# A minibinder against phosphoribosyl-AMP cyclohydrolase

The binder covers a patch of β-strands on bacterial phosphoribosyl-AMP cyclohydrolase, where hydrophobic side chains are bordered by acidic and basic loops. It is a helical protein of 76 residues. All structures and binding outcomes here are computer predictions rather than measurements.

Target: MENIKINNLKYDSNGLIPTVVQERETKEILMVAYSNKESLEMTIKNKFGYFWSRSKNKLWKKGETSGNLLKLFNIYTDCDNDTLIFEVELQGSAACHTGSRSCFFKKIEE

Starting binder: GMRRMFKYFIRLLIYADDQNDEDEEAAREAARALNRAMRASESEMREFMRRRAREMRRQFRDDEFEELFREFMRDS

Co-folded model of the target and the binder:
Amino acid sequence: MENIKINNLKYDSNGLIPTVVQERETKEILMVAYSNKESLEMTIKNKFGYFWSRSKNKLWKKGETSGNLLKLFNIYTDCDNDTLIFEVELQGSAACHTGSRSCFFKKIEE
Amino acid sequence: GMRRMFKYFIRLLIYADDQNDEDEEAAREAARALNRAMRASESEMREFMRRRAREMRRQFRDDEFEELFREFMRDS
Repeated sequence: MENIKINNLKYDSNGLIPTVVQERETKEILMVAYSNKESLEMTIKNKFGYFWSRSKNKLWKKGETSGNLLKLFNIYTDCDNDTLIFEVELQGSAACHTGSRSCFFKKIEE
Repeated sequence: GMRRMFKYFIRLLIYADDQNDEDEEAAREAARALNRAMRASESEMREFMRRRAREMRRQFRDDEFEELFREFMRDS
């Protein structure tokens, strides 16, 4: 369980904090979204990625319908406490069916 | 600096994703942009982020986007 002091985070004027979701094994960024205090508390409590939708003005759980949930391992913040990283393992049958790896995010040289 | 520029780039990406409500391709595109930026040298990252932000600017014209864009460009 990650021991972040939620009250020490620097939320913006709308109560939001940018959150980057990174797959723990491959280090690939899976998504970006906003968190607020409520969604962050749900993420810590349930150990799955929850976020805040500005357009829908509500909490949402990534992968709730598809099964491609974001299982939480750690939460980090930057030195200014105004950005979050969720270190996760992507769940879901598509990611696991082709081998022993949890995800197929391979780096491609550019 | 670069850290401030990167943080505003994240905000621009989240804004664009929110405007394409329920578009999973838009969400994957945002992730790809960040992955691309993080793999580059500092100068390449800066150039890429500016190019992508200008592309987004052609799609979004409201006051909220313009404020984020201005902050993104301030130190870059």

Mutations refer to the binder. Each trial starts from the best design so far and is compared with it.

## 1. R3L and D18L

Per the model, binding after R3L and D18L moves downward. The binder's Arg3 loses its salt bridge to target Asp80. Leu18 still rests against target Arg54 and Ser55, but cannot hydrogen-bond to Ser55 as Asp18 does. Either polar loss could be responsible.

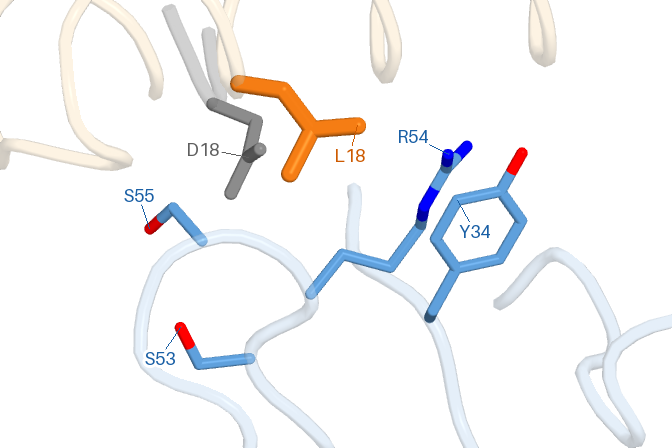
D18L beside target Arg54 and Ser55, with old side chains gray, new ones orange and target residues blue. Throughout, dashed lines are the polar contacts of just the one model drawn; some don't hold up in repeat predictions, and the text doesn't count them.

## 2. Y15R and D18Q

The Y15R/D18Q variant's predicted affinity sinks far below that of the best design so far. The binder's Tyr15 only grazes target Arg54, whereas Arg15 puts a like charge nearby. Gln18 gives up the hydrogen bonds to target Ser55. Repulsion probably compounds that loss.

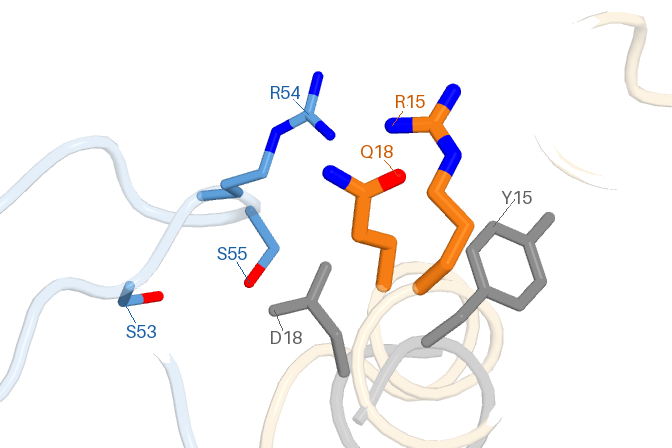
D18Q and Y15R near target Ser53, Arg54 and Ser55.

## 3. A27Q and R50I

The predicted consequence of A27Q and R50I is stronger binding. The binder's Ala27 has no lasting contact, but the longer, polar Gln27 reaches target Met31 and hydrogen-bonds to Lys62. Position 50 stays off the interface, so Gln27 is the likelier contributor, though it is not tested alone. Both mutations carry forward.

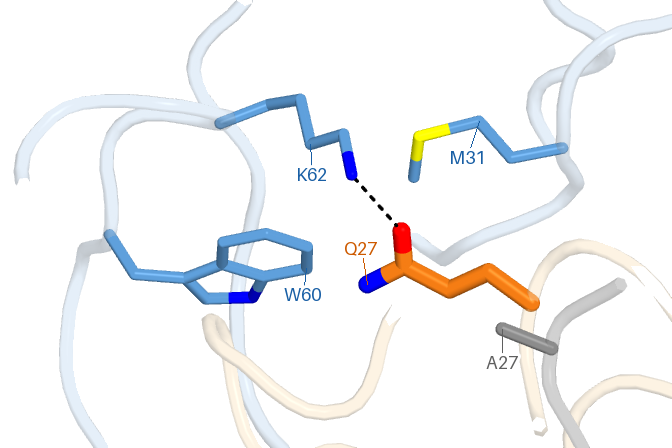
A27Q with target Met31, Trp60 and Lys62.

## 4. E22V and N35Y

With E22V and N35Y, modelled binding declines. The binder's Asn35 hydrogen-bonds to target Glu28 and the Ile29 backbone, while Tyr35 merely leans on them. Binder Leu34 and Arg39 also lose contacts there, suggesting the ring fits poorly. Val22, in the binder's loop, just brushes target Lys56.

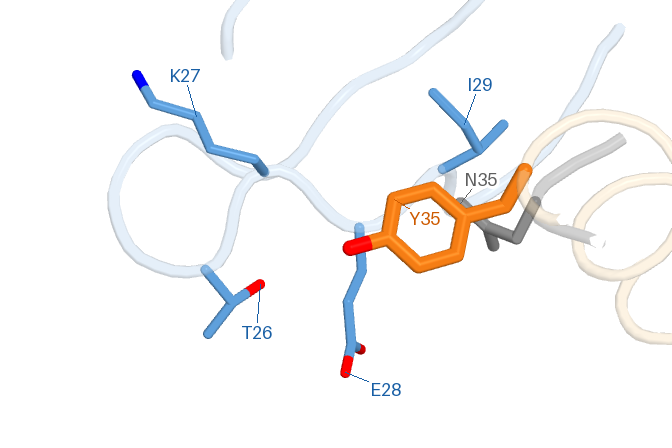
N35Y near target Glu28 and Ile29.

## 5. K7F and E64K

The K7F/E64K variant's computed affinity falls sharply. The binder's Lys7 forms salt bridges with target Asp78, Asp80 and Asp82, which neutral Phe7 cannot replace by touching Asp78 and Thr83. Reversing the charge at binder position 64 also removes a bridge to target Arg54.

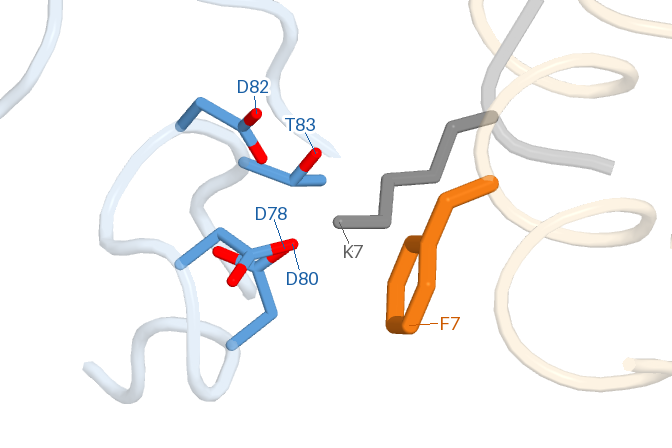
K7F among target Asp78, Asp80, Asp82 and Thr83.

## 6. R11M and E24M

R11M and E24M are predicted to weaken binding greatly. The binder's Met11 keeps Arg11's contact with target Pro18, but Met24 loses Glu24's salt bridge to target Lys62 and hydrogen bond to Asn68. Binder Lys7 and Gln27 shed polar contacts too, so the removed charges may help position their neighbours.

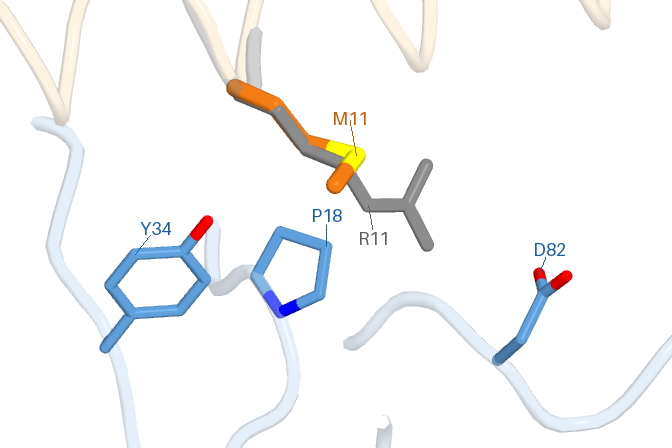
R11M with target Pro18, Tyr34 and Asp82.

## 7. I14L, A31F and R39N

Per the model, binding after I14L, A31F and R39N stays about level. Like Ile14, the binder's Leu14 sits against target Pro18, Val32, Ala33 and Tyr34. Phe31 extends Ala31's hydrophobic contact to target Met31 and Val32, while Asn39 drops a salt bridge to target Glu28. Gains and losses may cancel, and the mutations are not kept.

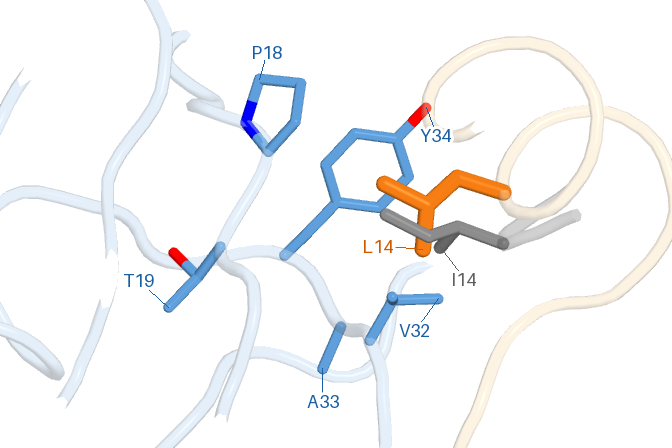
I14L against target Pro18, Val32, Ala33 and Tyr34.

## 8. I14A and Q27E

The I14A/Q27E variant's predicted affinity roughly matches that of the best design so far. The binder's small Ala14 retains only target Tyr34, but Arg11 gains bonds to target Asp82, perhaps compensating. Binder Glu27 takes over Glu24's salt bridge to target Lys62. Neither mutation is kept here.

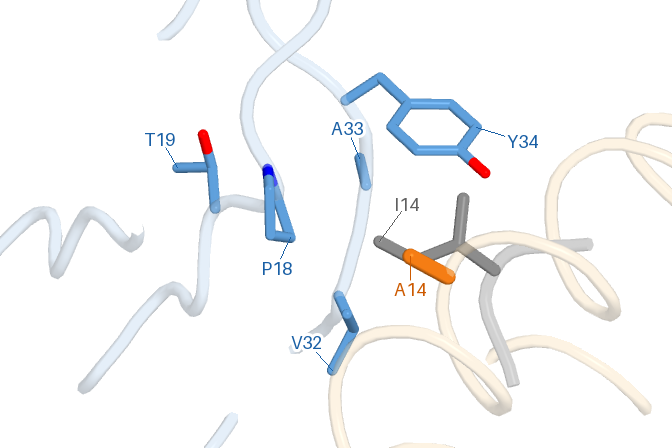
I14A near target Pro18, Val32 and Tyr34.

## 9. K7L, R11H and N20Q

The expected consequence of K7L, R11H and N20Q is weaker binding. The binder's Leu7 touches target Asp82 but forfeits Lys7's salt bridges, a loss that His11's new hydrogen bond to target Tyr34 apparently cannot offset. Binder position 20 makes no lasting contact either way.

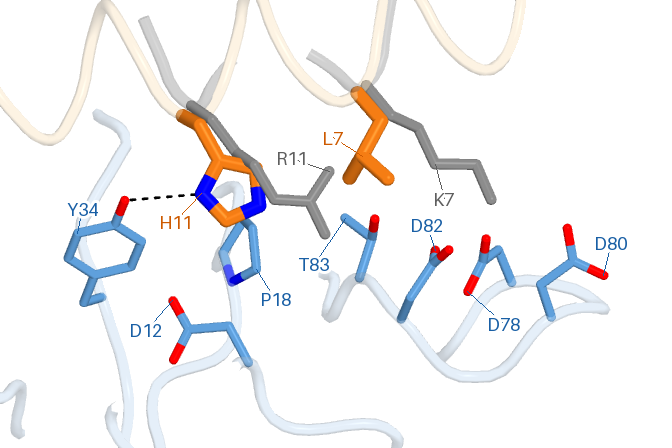
K7L and R11H with target Pro18, Tyr34, Asp78, Asp80 and Asp82.

## 10. R11A and E24R

After R11A and E24R, modelled binding drops steeply. The binder's Ala11 no longer reaches target Pro18. Arg24 loses Glu24's bonds to target Lys62 and Asn68, as might be expected of a positive charge facing lysine. Binder Gln27 also lets go of the target.

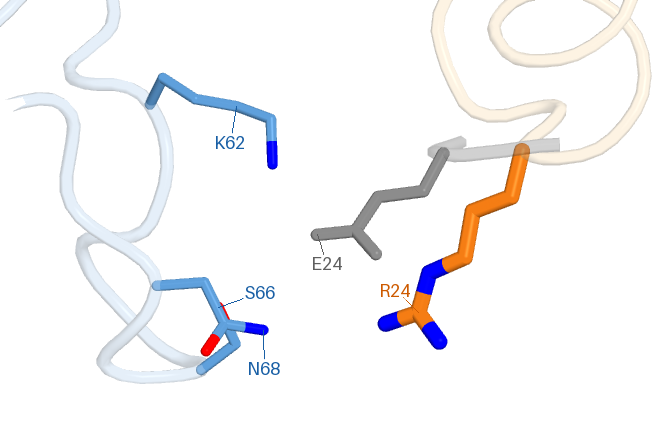
E24R near target Lys62, Ser66 and Asn68.

## 11. R11A, D21P and Q27E

The R11A/D21P/Q27E variant's computed affinity is lower. Binder Ala11 again misses target Pro18, and Pro21 lies against target Lys56 where Asp21 meets Trp60. Binder Glu27 replaces Glu24 as the partner of target Lys62. Keeping an acid there may explain why the decline is milder than in trial 10.

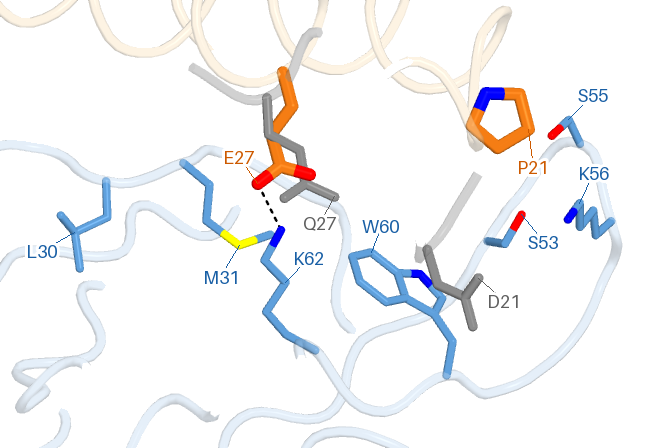
Q27E and D21P with target Met31, Lys56, Trp60 and Lys62.

## 12. K7E, I14D and N20Q

K7E, I14D and N20Q are predicted to weaken binding severely. The model cannot place this variant reliably, so its contacts are unknown. In the earlier pose, binder Glu7 would face the target's aspartates and Asp14 would press a charge into hydrophobic strands, both plausibly unfavourable.

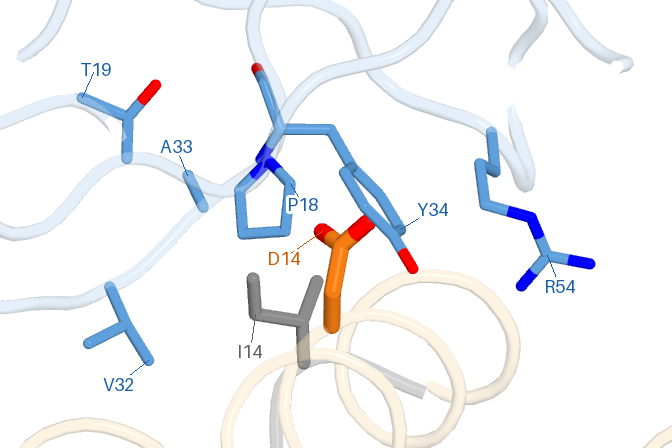
I14D laid onto the earlier design's pose, near target Pro18, Val32 and Tyr34.

## 13. I14A and N35S

Per the model, binding after I14A and N35S moves upward. The binder's Ala14 contacts only target Ala33 and Tyr34, and Ser35 loses Asn35's hydrogen bonds. However, binder Arg11 gains a salt bridge to target Asp82, and Arg11 and Tyr15 gain backbone hydrogen bonds to target Tyr34 and Arg54, respectively. Smaller side chains may let the first helix settle differently, although I14A brings no net gain alongside Q27E in trial 8. Both mutations carry forward.

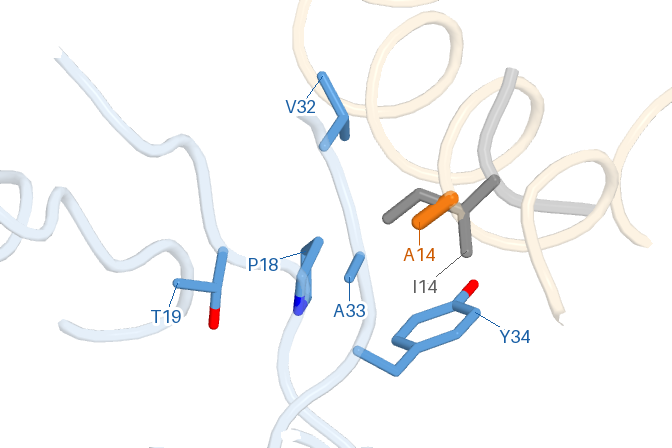
I14A beside target Pro18, Ala33 and Tyr34.

## 14. D17V, E22N and S35N

The D17V/E22N/S35N variant's predicted affinity rises above that of the best design so far. The restored binder Asn35 regains its hydrogen bond to the backbone of target Ile29. Asn22 meets target Trp60, whereas Glu22 has no lasting partner. Val17, like Asp17, only skims target Val32, but removes a charge from beside it. Any of these could help, and all carry forward.

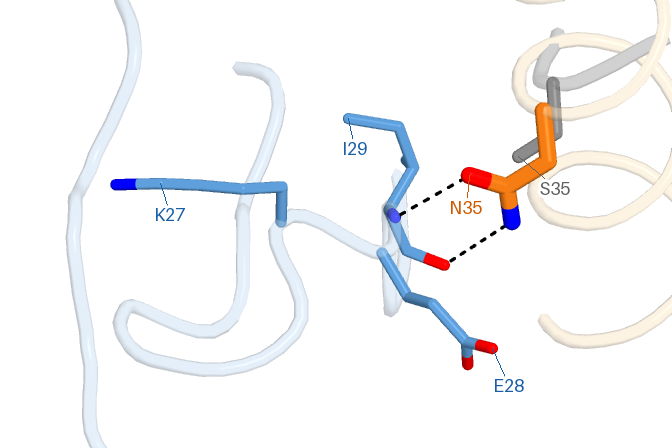
S35N with target Lys27, Glu28 and Ile29.

## 15. R11Y, Y15F and E64N

The computed consequence of R11Y, Y15F and E64N is weaker binding. The binder's Tyr11 still covers target Pro18 but lacks Arg11's bonds to Asp82. Phe15 touches target Arg54 in place of a backbone hydrogen bond to Tyr34, and Asn64 loses the salt bridge to Arg54. The missing charge pairs are a likely cause.

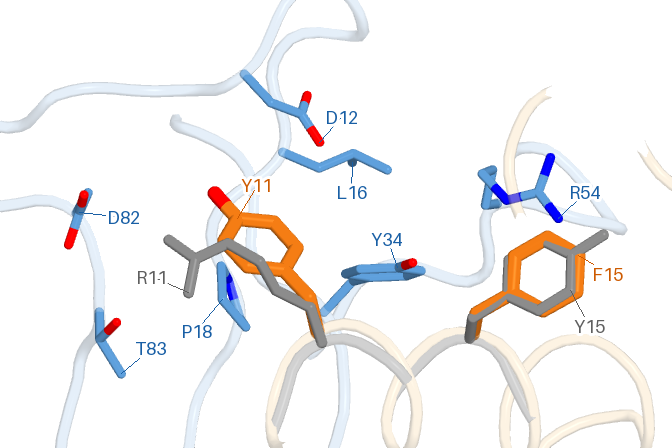
R11Y and Y15F near target Pro18, Tyr34, Arg54 and Asp82.

## 16. A14L, Q27D and N35V

With A14L, Q27D and N35V, modelled binding falls a long way. Binder Leu14 restores broad hydrophobic contact and Asp27 pairs with target Lys62. Yet binder Arg11 loses target Asp82, and Val35 cannot hydrogen-bond to the backbone of target Ile29. Leu14 is tolerated in trial 7, so its bulk alone is an unconvincing explanation.

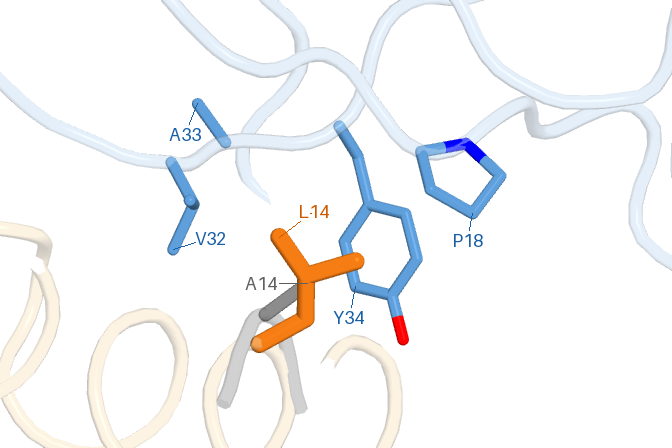
A14L against target Pro18, Val32, Ala33 and Tyr34.

## 17. K7R and A31Y

The K7R/A31Y variant's expected affinity is lower. Binder Arg7 keeps the bridges to target Asp80 and Asp82 but misses Asp78. Tyr31 hydrogen-bonds to the backbone of target Val32, while binder Gln27 and Leu34 lose target Met31 and Val20, respectively. With contacts both gained and lost, the cause is unclear.

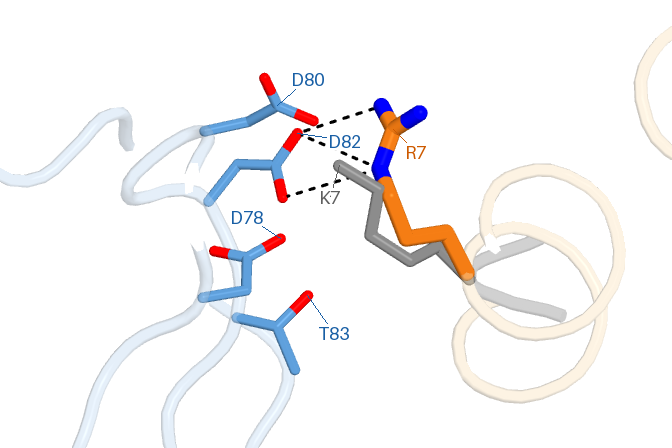
K7R among target Asp78, Asp80 and Asp82.

## 18. D18Y and N22Y

D18Y and N22Y are predicted to weaken binding. The binder's Tyr18 newly reaches target Leu16 and Trp52, and Tyr22 reaches target Met31, Ala33 and Tyr34. But Asp18's bonds to target Ser55 disappear, as do the salt bridges of binder Glu24 and Glu64. The extra aromatic contact seems not to repay these losses.

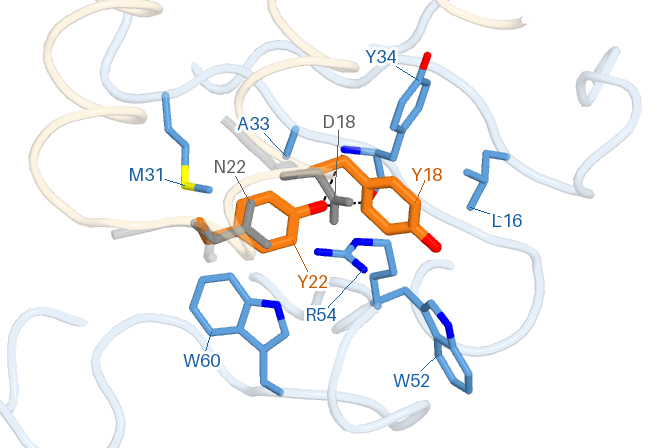
D18Y and N22Y with target Leu16, Met31, Tyr34, Trp52, Arg54 and Trp60.

## The resulting design

The best design overall comes from trial 14 and carries I14A, D17V, E22N, A27Q and R50I. It is predicted to bind far better than the starting binder, with a confidently modelled interface.

Final binder: GMRRMFKYFIRLLAYAVDQNDNDEEAQREAARALNRAMRASESEMREFMIRRAREMRRQFRDDEFEELFREFMRDS

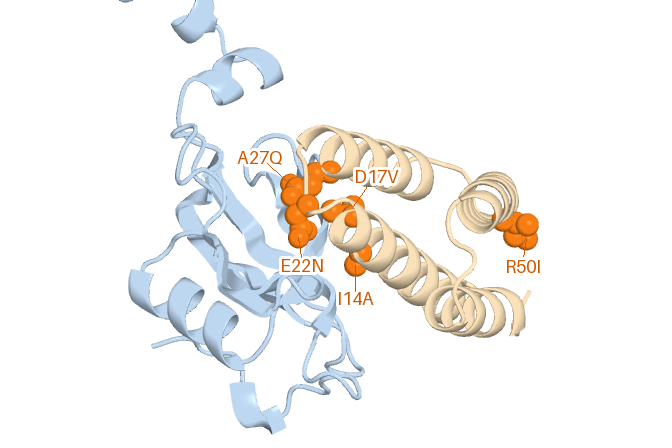
The final complex, with the target pale blue, the binder pale orange and side chains that differ from the start as orange spheres.

## What this target wants

The predictions favor matched charges around a hydrophobic centre, though mutations are always tested in combination, so individual roles are inferred. Binder Arg3, Lys7 and Arg11 supply positive charge to the target's Asp78–Asp82 loop. Binder Asp21, Glu24 and Glu64 pair with target Lys56, Lys62 and Arg54, respectively, and Asp18 hydrogen-bonds to the target's Arg54–Ser55 loop.

In the centre, binder Ile10, Ala31, Leu34 and Met38 cover target Val20, Ile29 and Leu30, and alanine suffices at binder position 14. Medium-sized amides suit binder positions 22, 27 and 35, facing target Trp60, Met31 and the Ile29 backbone.

The predictions disfavor replacing binder Lys7, Arg11, Asp18 or Glu24, placing like charges together, and trading polar bonds for bulk. No variant that introduces an aromatic side chain improves predicted binding.